Refining a minibinder against a gypsy transposon pol polyprotein

The target is the retrovirus-related pol polyprotein from transposon gypsy of Plakobranchus ocellatus, and the sequence used here may be a single domain of it. The binding site lies mostly on strands, with a few neighbouring loops. All structures and binding outcomes here come from computation, and none has been measured.

The target sequence is: MTLNYFNTEKATTIEVDSSLVGMGASLIQEGRPIAFASKFMTETESRYANIKRELLAVVFALERFHTYVYGKHVTIFSDHKPLENIQYKNLAKAPPRLQRLLLRIQPYNSKQTWKRHDLC

The starting binder, 68 residues long, is: HDDDDAEAEAAIRRMARALKAHMRSQGIDPNNPRDRELAAVLLRIFRRIARRLGISSSVAVRIILELL

The two are predicted to dock like this:
């Protein structure tokens, strides 16, 4: 372990990706990775539809990087643009299959900005 | 200007070493087919970060291959 290089005043991003086998994330400031995380999917999780697996990967990243990102605005890069439309004031209006995962995101800052890889 | 390019390449090389250390700490063995697929997820993230720093795909791939 080294000296603290995480800076609370700097913009923070998370890169997230997944496959049928697992999910990965990196916490980044100023183009520099602060941390990596990865996890295998369970058999049940590997069978989720693509959008649900991508949302699971975001949940995983936020929970794994909790101490860095709790209460902070974070930009999240993932492959699914439909995730940009998942911020709901009323969780009950969200698609039922996503509601449990969205509940796990709610402790983190509502200012999450979601962007798609490779489109910009 | 030229200093920005050198900083970006140095950052990518530090990232490659950090990624290798992460895979070692998690017991990810690239010779195992299942582990190789998880490593591929992390390598896609690596390549996207490199692209945002202006590193060409060929340089990023070369640095990735040095991890092996």
């Amino acid at each position: 372990m080294t000296l603290n290089y995480f800076n609370t005043e700097k913009a923070t991003t998370i890169e997230v990706d997944s496959s049928l086998v697992g999910m990965g994330a990196s916490l980044i400031q100023e183009g520099r990775p602060i941390a990596f995380a990865s996890k295998f999917m369970t058999e049940t999780e590997s069978r989720y539809a693509n959008i649900k697996r991508e949302l699971l990967a975001v949940v995983f990243a936020l929970e794994r990087f909790h101490t860095y990102v709790y209460g902070k605005h974070v930009t999240i890069f993932s492959d699914h643009k439909p995730l940009e439309n998942i911020q709901y004031k009323n969780l009950a209006k969200a698609p039922p299959r996503l509601q449990r995962l969205l509940l796990r995101i709610q402790p983190y800052n509502s200012k999450q900005t979601w962007k798609r890889h490779d489109l910009c | 200007h030229d200093d920005d390019d050198a900083e970006a390449e140095a950052a990518i090389r530090r990232m490659a070493r950090a990624l290798k250390a992460h895979m070692r700490s998690q017991g990810i063995d690239p010779n195992n087919p299942r582990d190789r697929e998880l490593a591929a997820v992390l390598l896609r993230i690596f390549r996207r970060i490199a692209r945002r720093l202006g590193i060409s795909s060929s340089v990023a791939v070369r640095i990735i291959l040095e991890l092996l």

Two binder helices face the target. The first rests against target Pro33 and Phe36, while the second runs across the strands, past target Phe40, Asp17 and Glu15. Each variant is built on the current lead, the best design so far, and compared with it. The starting binder is the first lead.

The first variant changes leucine 38 to tyrosine and arginine 44 to leucine, both in the second helix. According to the prediction, it binds far worse than the current lead. Binder Leu38 normally nestles against target Gly22, Ser38, Lys39 and Phe40, while Arg44 forms a salt bridge with target Asp17 and a hydrogen bond to the Ser18 backbone. The variant finds no reliable placement. The bulky ring, the missing charge or both could be responsible.

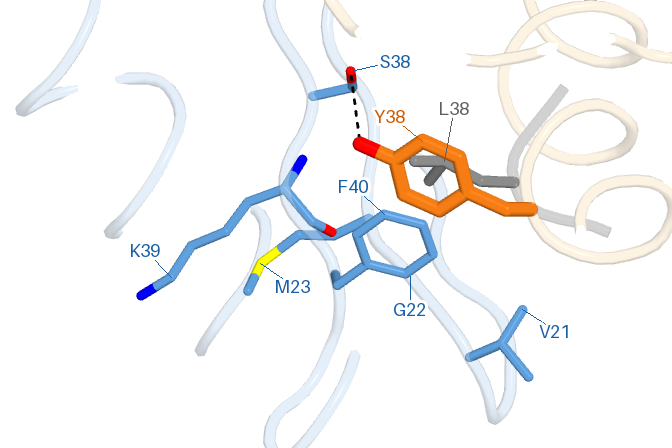
Leucine 38 to tyrosine near target Gly22, Ser38 and Phe40, with the old side chain gray, the new one orange and target residues blue. The close-ups each come from a single predicted structure, whose polar contacts are dashed; some don't hold up in repeat predictions, and the text doesn't count them.

Changing isoleucine 45 to valine, in the second helix, gives about the same predicted binding. Isoleucine covers target Glu15, Asp17, Gly24 and Ala25. The shorter valine keeps only Glu15, which binder Ile49 now touches too. A smaller hydrophobic residue seems tolerable, but the lead is unchanged.

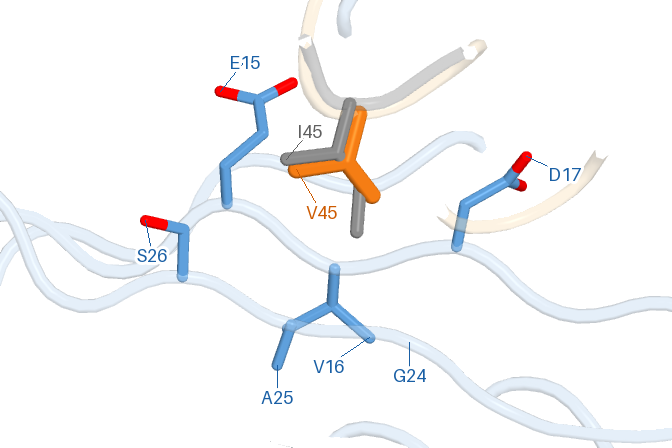
Isoleucine 45 to valine beside target Glu15, Asp17, Gly24 and Ala25.

The variant with methionine 15 to histidine in the first helix and arginine 48 to tyrosine in the second behaves as an improved binder in the model. Position 15 keeps target Pro33 and trades Phe36 for Arg32. Position 48 gives up salt bridges to target Asp17 and Asp79, but the tyrosine hydrogen bonds to Asp17 and lies against it and His117. Binder Arg52 also gains a hydrogen bond to the His117 backbone. Neither replacement can be credited alone, and both are carried into the new lead.

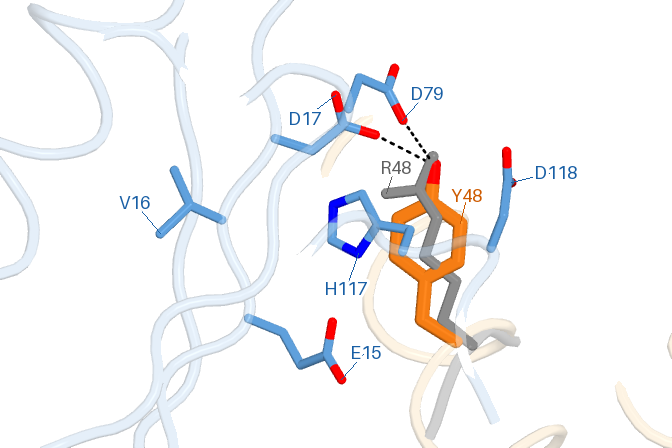
Arginine 48 to tyrosine among target Asp17, Asp79 and His117.

Alanine 18 to lysine in the first helix, with valine 41 to leucine in the second, is predicted to fall far below the current lead. Binder Ala18 only grazes target Leu3 and Phe36, whereas Val41 fits against target Asp17, Ser18, Ser19 and Met23. No convincing complex emerges. Leucine may crowd that strand, or lysine may suit its nonpolar surroundings poorly.

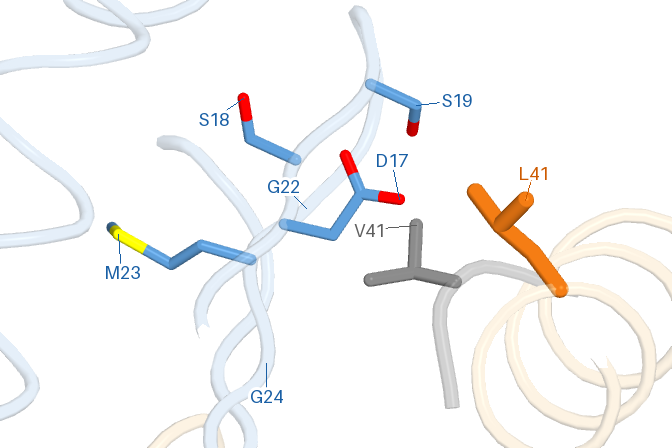
Valine 41 to leucine, laid onto the earlier design's pose, near target Asp17, Ser18, Ser19 and Met23.

For histidine 22 to phenylalanine in the first helix, with glutamate 37 to asparagine in the second, the prediction is much worse. Phenylalanine still meets target Phe36 and Ala37 but cannot make histidine's hydrogen bond to target Ser38. Asparagine keeps the contact with target Val21. Binder Tyr48 also loses its hydrogen bond to Asp17. The missing polar links may matter, though the two replacements cannot be separated.

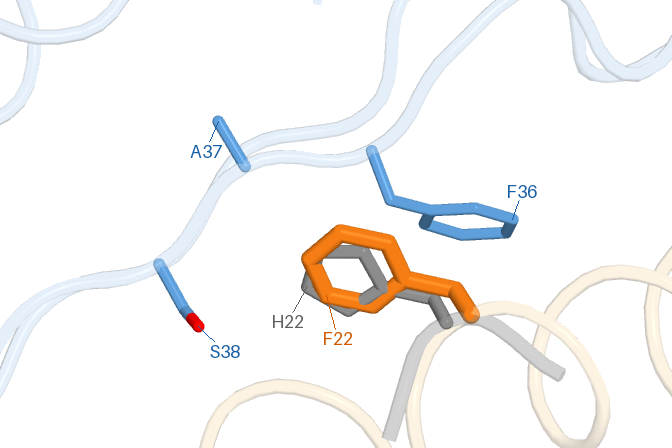
Histidine 22 to phenylalanine beside target Phe36, Ala37 and Ser38.

Leucine 38 to methionine moves predicted binding in neither direction. Methionine retains target Gly22, Ser38 and Phe40 and exchanges Lys39 for Met23. A flexible, uncharged chain of similar size apparently fills the same space, and the lead keeps leucine.

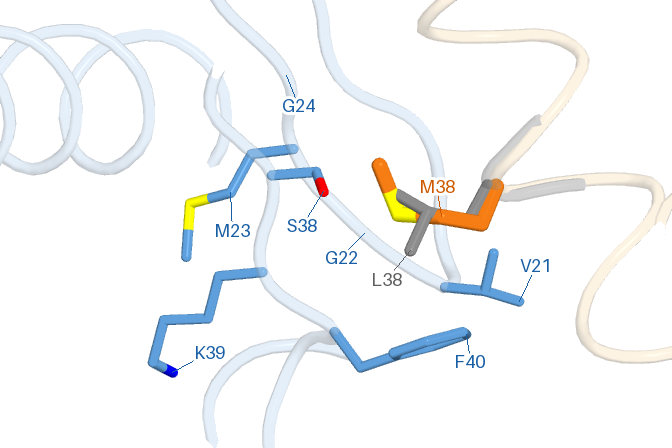
Leucine 38 to methionine among target Gly22, Met23, Ser38 and Phe40.

Isoleucine 45 to threonine binds far worse, according to the prediction. Threonine leaves target Asp17, Gly24 and Ala25, touching Glu15 and hydrogen bonding to Ser26 instead, while binder Tyr48 loses its hold on Asp17. Valine has nearly the same shape and is tolerated, so polarity is the likely problem. A new hydrogen bond need not repay the cost of burying a hydroxyl.

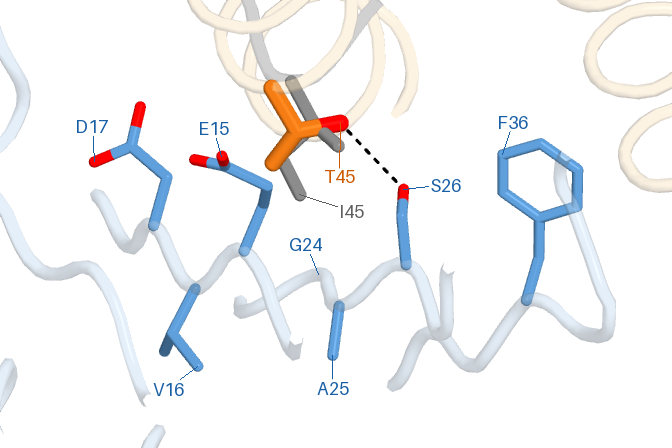
Isoleucine 45 to threonine near target Glu15, Asp17, Gly24 and Ser26.

Changing isoleucine 49 to glutamate and arginine 52 to lysine, both in the second helix, gives a variant expected to bind less tightly. Glutamate keeps target Ile28, loses Pro33 and Phe36, and brings a negative charge close to target Glu15. Lysine preserves the salt bridge to Glu15 but loses arginine's contact with Phe77 and its backbone hydrogen bonds to His117 and Leu119. Repulsion and lost contacts may both contribute.

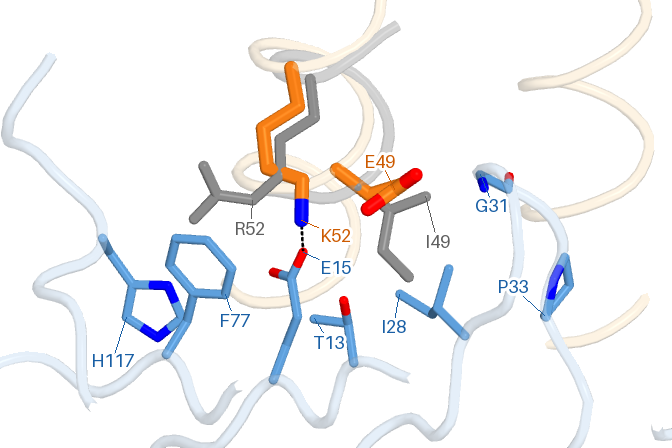
Isoleucine 49 to glutamate and arginine 52 to lysine near target Glu15, Ile28, Phe77 and His117.

The variant with arginine 34 to serine, in the second helix, behaves as a severely compromised binder in the model. The arginine only brushes target Phe40 in the current lead, yet with serine the binder has no dependable position on the target. So slight a contact does not explain the loss.

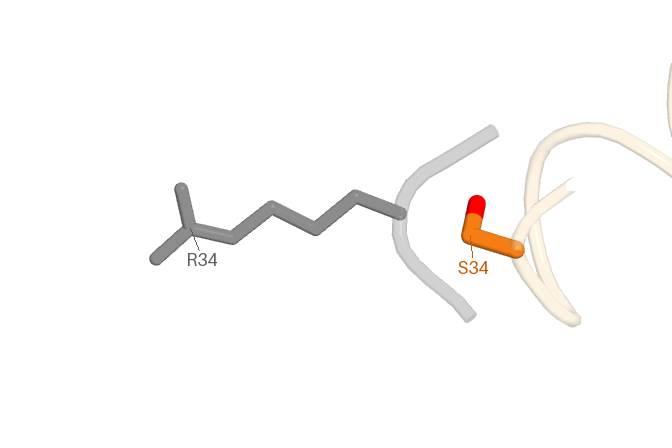
Arginine 34 to serine, laid onto the earlier design's pose, with no target residue close enough to be drawn.

Modelling places glutamate 37 to histidine, combined with leucine 38 to phenylalanine, far below the current lead. Histidine hardly reaches target Ser19 and Val21, where glutamate rested on Val21. Phenylalanine keeps all of leucine's partners and adds Val21, but binder Tyr48 loses its hydrogen bond to Asp17. The ring may nudge the helix out of place, although the change at 37 could equally be responsible.

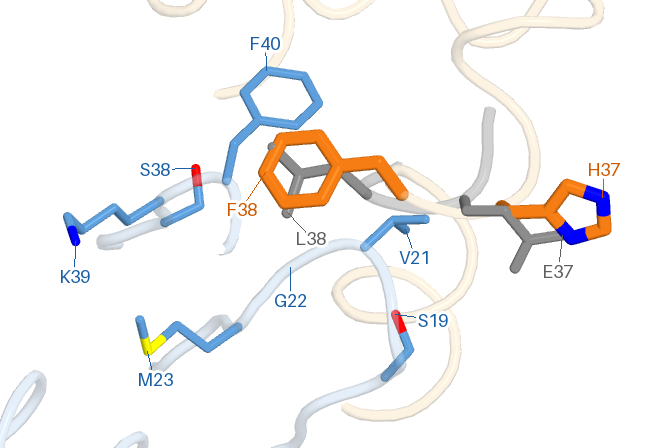
Glutamate 37 to histidine and leucine 38 to phenylalanine near target Val21, Gly22, Ser38 and Phe40.

Alanine 18 to leucine with tyrosine 48 to arginine is, in a word, neutral for predicted binding. Leucine extends to target Pro33, Ile34 and Phe36. Arginine replaces the hydrogen bond to target Asp17 with a salt bridge and hydrogen bonds to His117. Both appear to be accommodated, unless their effects cancel, and neither is kept.

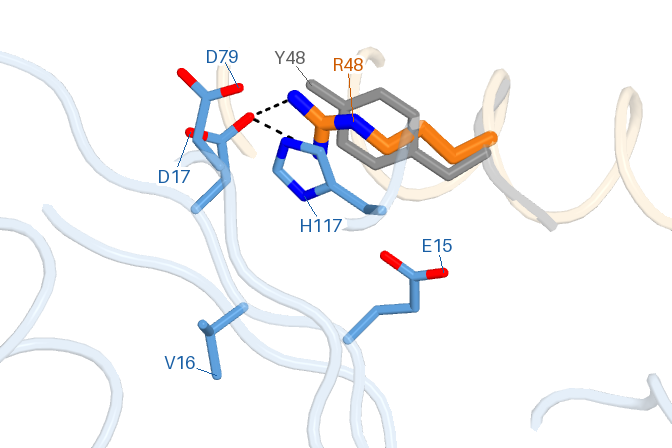
Tyrosine 48 to arginine near target Asp17, Asp79 and His117.

Leucine 19 to phenylalanine in the first helix, with leucine 53 to methionine in the second, shifts predicted binding neither up nor down. Phenylalanine rests on target Phe36 just as leucine does. Position 53 goes from skimming target Gly31 to making no lasting contact. Neither side chain finds a new partner, which fits the outcome.

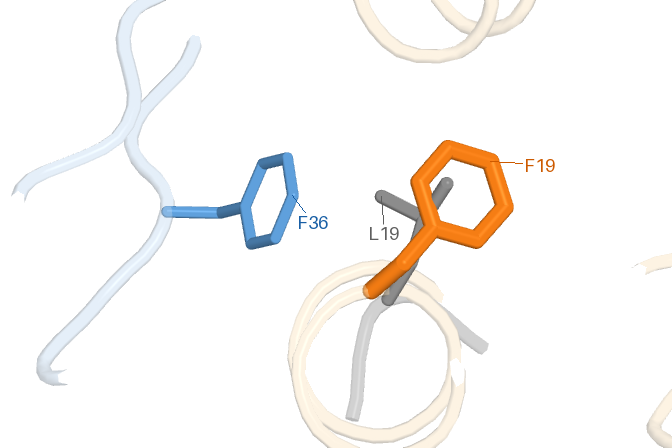
Leucine 19 to phenylalanine beside target Phe36.

According to the prediction, leucine 38 to glutamate binds far worse. The binder no longer settles into a credible complex. Methionine is accepted here, so the likely cause is a charge forced into the sheltered space by target Gly22 and Phe40, where it would have to shed its water.

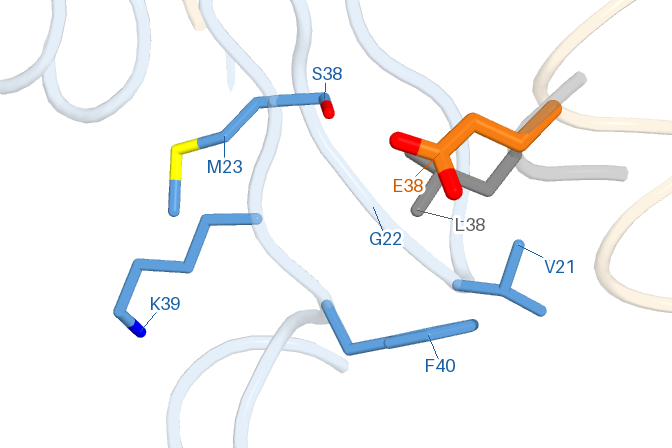
Leucine 38 to glutamate, laid onto the earlier design's pose, near target Gly22, Ser38, Lys39 and Phe40.

Histidine 15 to glutamate is expected to bind less tightly. Histidine lies against target Arg32 and Pro33, while glutamate keeps only Pro33 and forms no salt bridge with the arginine. The ring probably covers this surface better, and a nearby opposite charge does not guarantee a pairing.

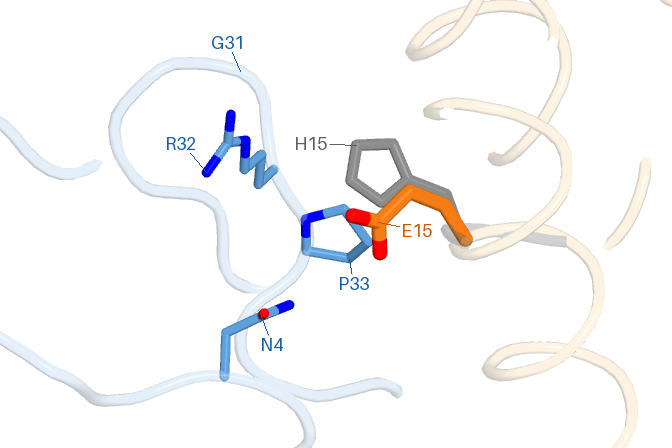
Histidine 15 to glutamate near target Arg32 and Pro33.

The variant with alanine 11 to leucine, in the first helix, behaves as an improved binder in the model. Alanine makes no consistent contact, but leucine reaches target Gly31 and Arg32. Binder Arg14 now leans on Arg32 and Pro33, and His15 trades Arg32 for Ile28. The longer nonpolar chain seems to extend the edge of the interface. This variant becomes the current lead.

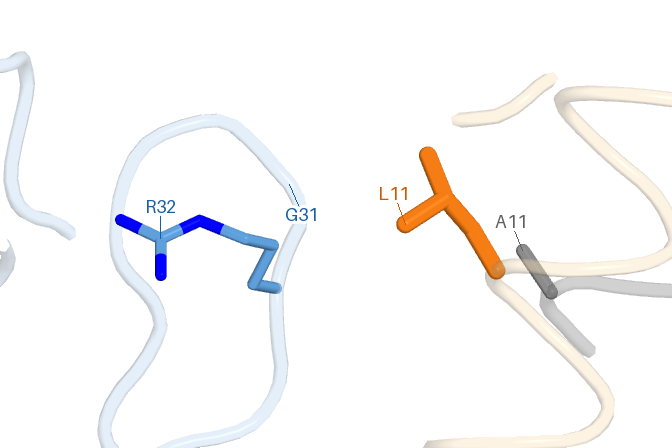
Alanine 11 to leucine beside target Gly31 and Arg32.

Modelling puts tyrosine 48 to lysine level with the current lead. Lysine keeps the contact with target His117 and replaces the hydrogen bond to Asp17 with salt bridges to Asp17 and Asp79. This acidic patch appears to accept either a polar ring or a long positive chain. Tyrosine stays.

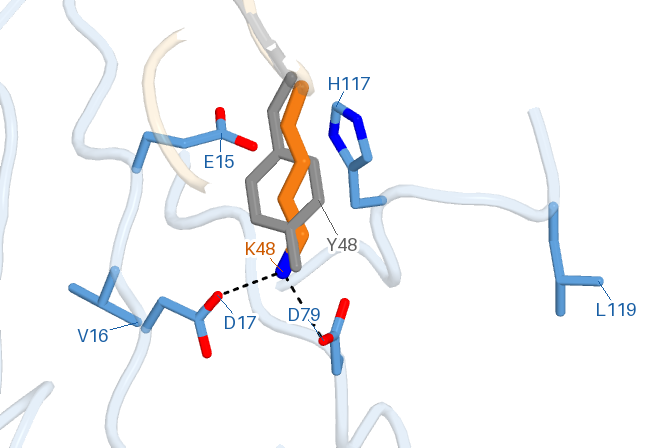
Tyrosine 48 to lysine among target Asp17, Asp79 and His117.

For leucine 38 to arginine, the predicted verdict is worse. Arginine loses target Gly22 and Ser38 and touches only Phe40. Its long, charged side chain seems unable to occupy the space that leucine fills.

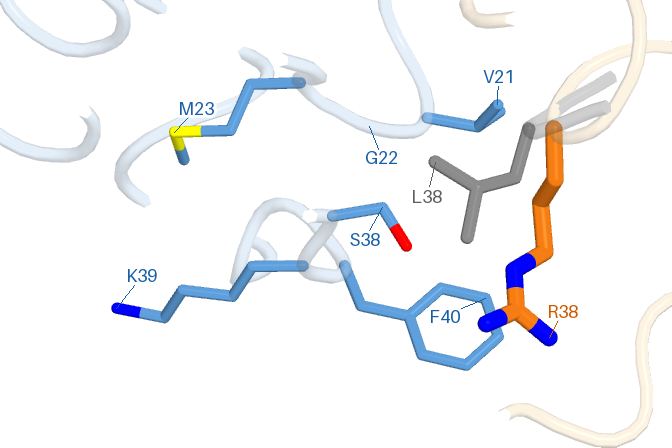
Leucine 38 to arginine near target Gly22, Ser38 and Phe40.

Leucine 38 to glutamine leaves predicted binding where it is. Glutamine keeps target Gly22 and Phe40, loses Ser38 and hydrogen bonds to the Met23 backbone. Its contrast with the similarly shaped glutamate suggests that this position tolerates polarity but resists charge. The lead retains leucine.

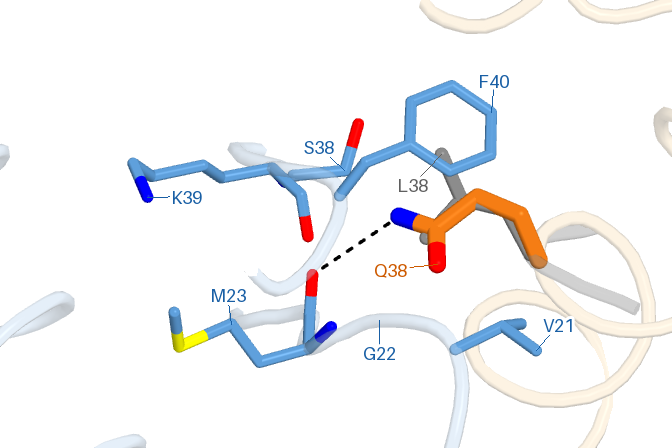
Leucine 38 to glutamine near target Gly22, Met23 and Phe40.

The best design overall carries alanine 11 to leucine, methionine 15 to histidine and arginine 48 to tyrosine. It is predicted to bind better than the starting binder, with a confidently modelled interface.

Its sequence is: HDDDDAEAEALIRRHARALKAHMRSQGIDPNNPRDRELAAVLLRIFRYIARRLGISSSVAVRIILELL

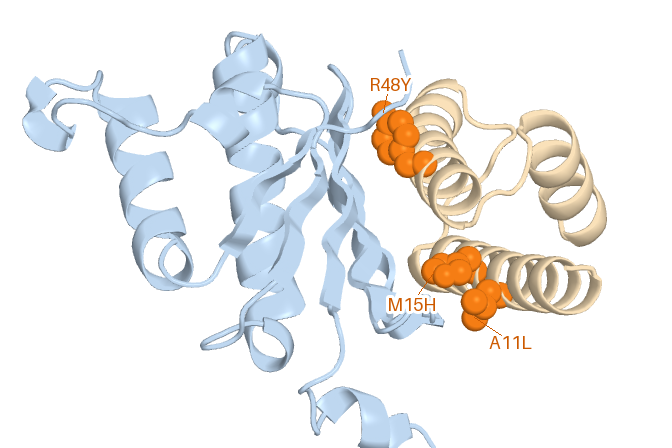
The whole final complex, with the target pale blue, the binder pale orange and the side chains that differ from the start as orange spheres.

On the binder's first helix, the predictions favor covering the target surface from Gly31 to Phe36, with leucine over alanine at 11, histidine over glutamate at 15 and a hydrophobic residue at 19. On the second helix, they favor a medium-sized, uncharged side chain at 38 against target Gly22 and Phe40, such as leucine, methionine or glutamine. Position 45 suits nonpolar isoleucine or valine, and position 48 suits tyrosine or a positive residue that can engage target Asp17 and His117. Arg34 is best kept, although its role is unclear.

The predictions argue against either charge at 38, threonine at 45 and serine at 34. Evidence from paired replacements is less certain, but it favors avoiding aromatic rings at 38 and keeping binder His22 by target Ser38, Glu37 by Val21, Val41 and Arg44 by Asp17, and Ile49 and Arg52 by Glu15.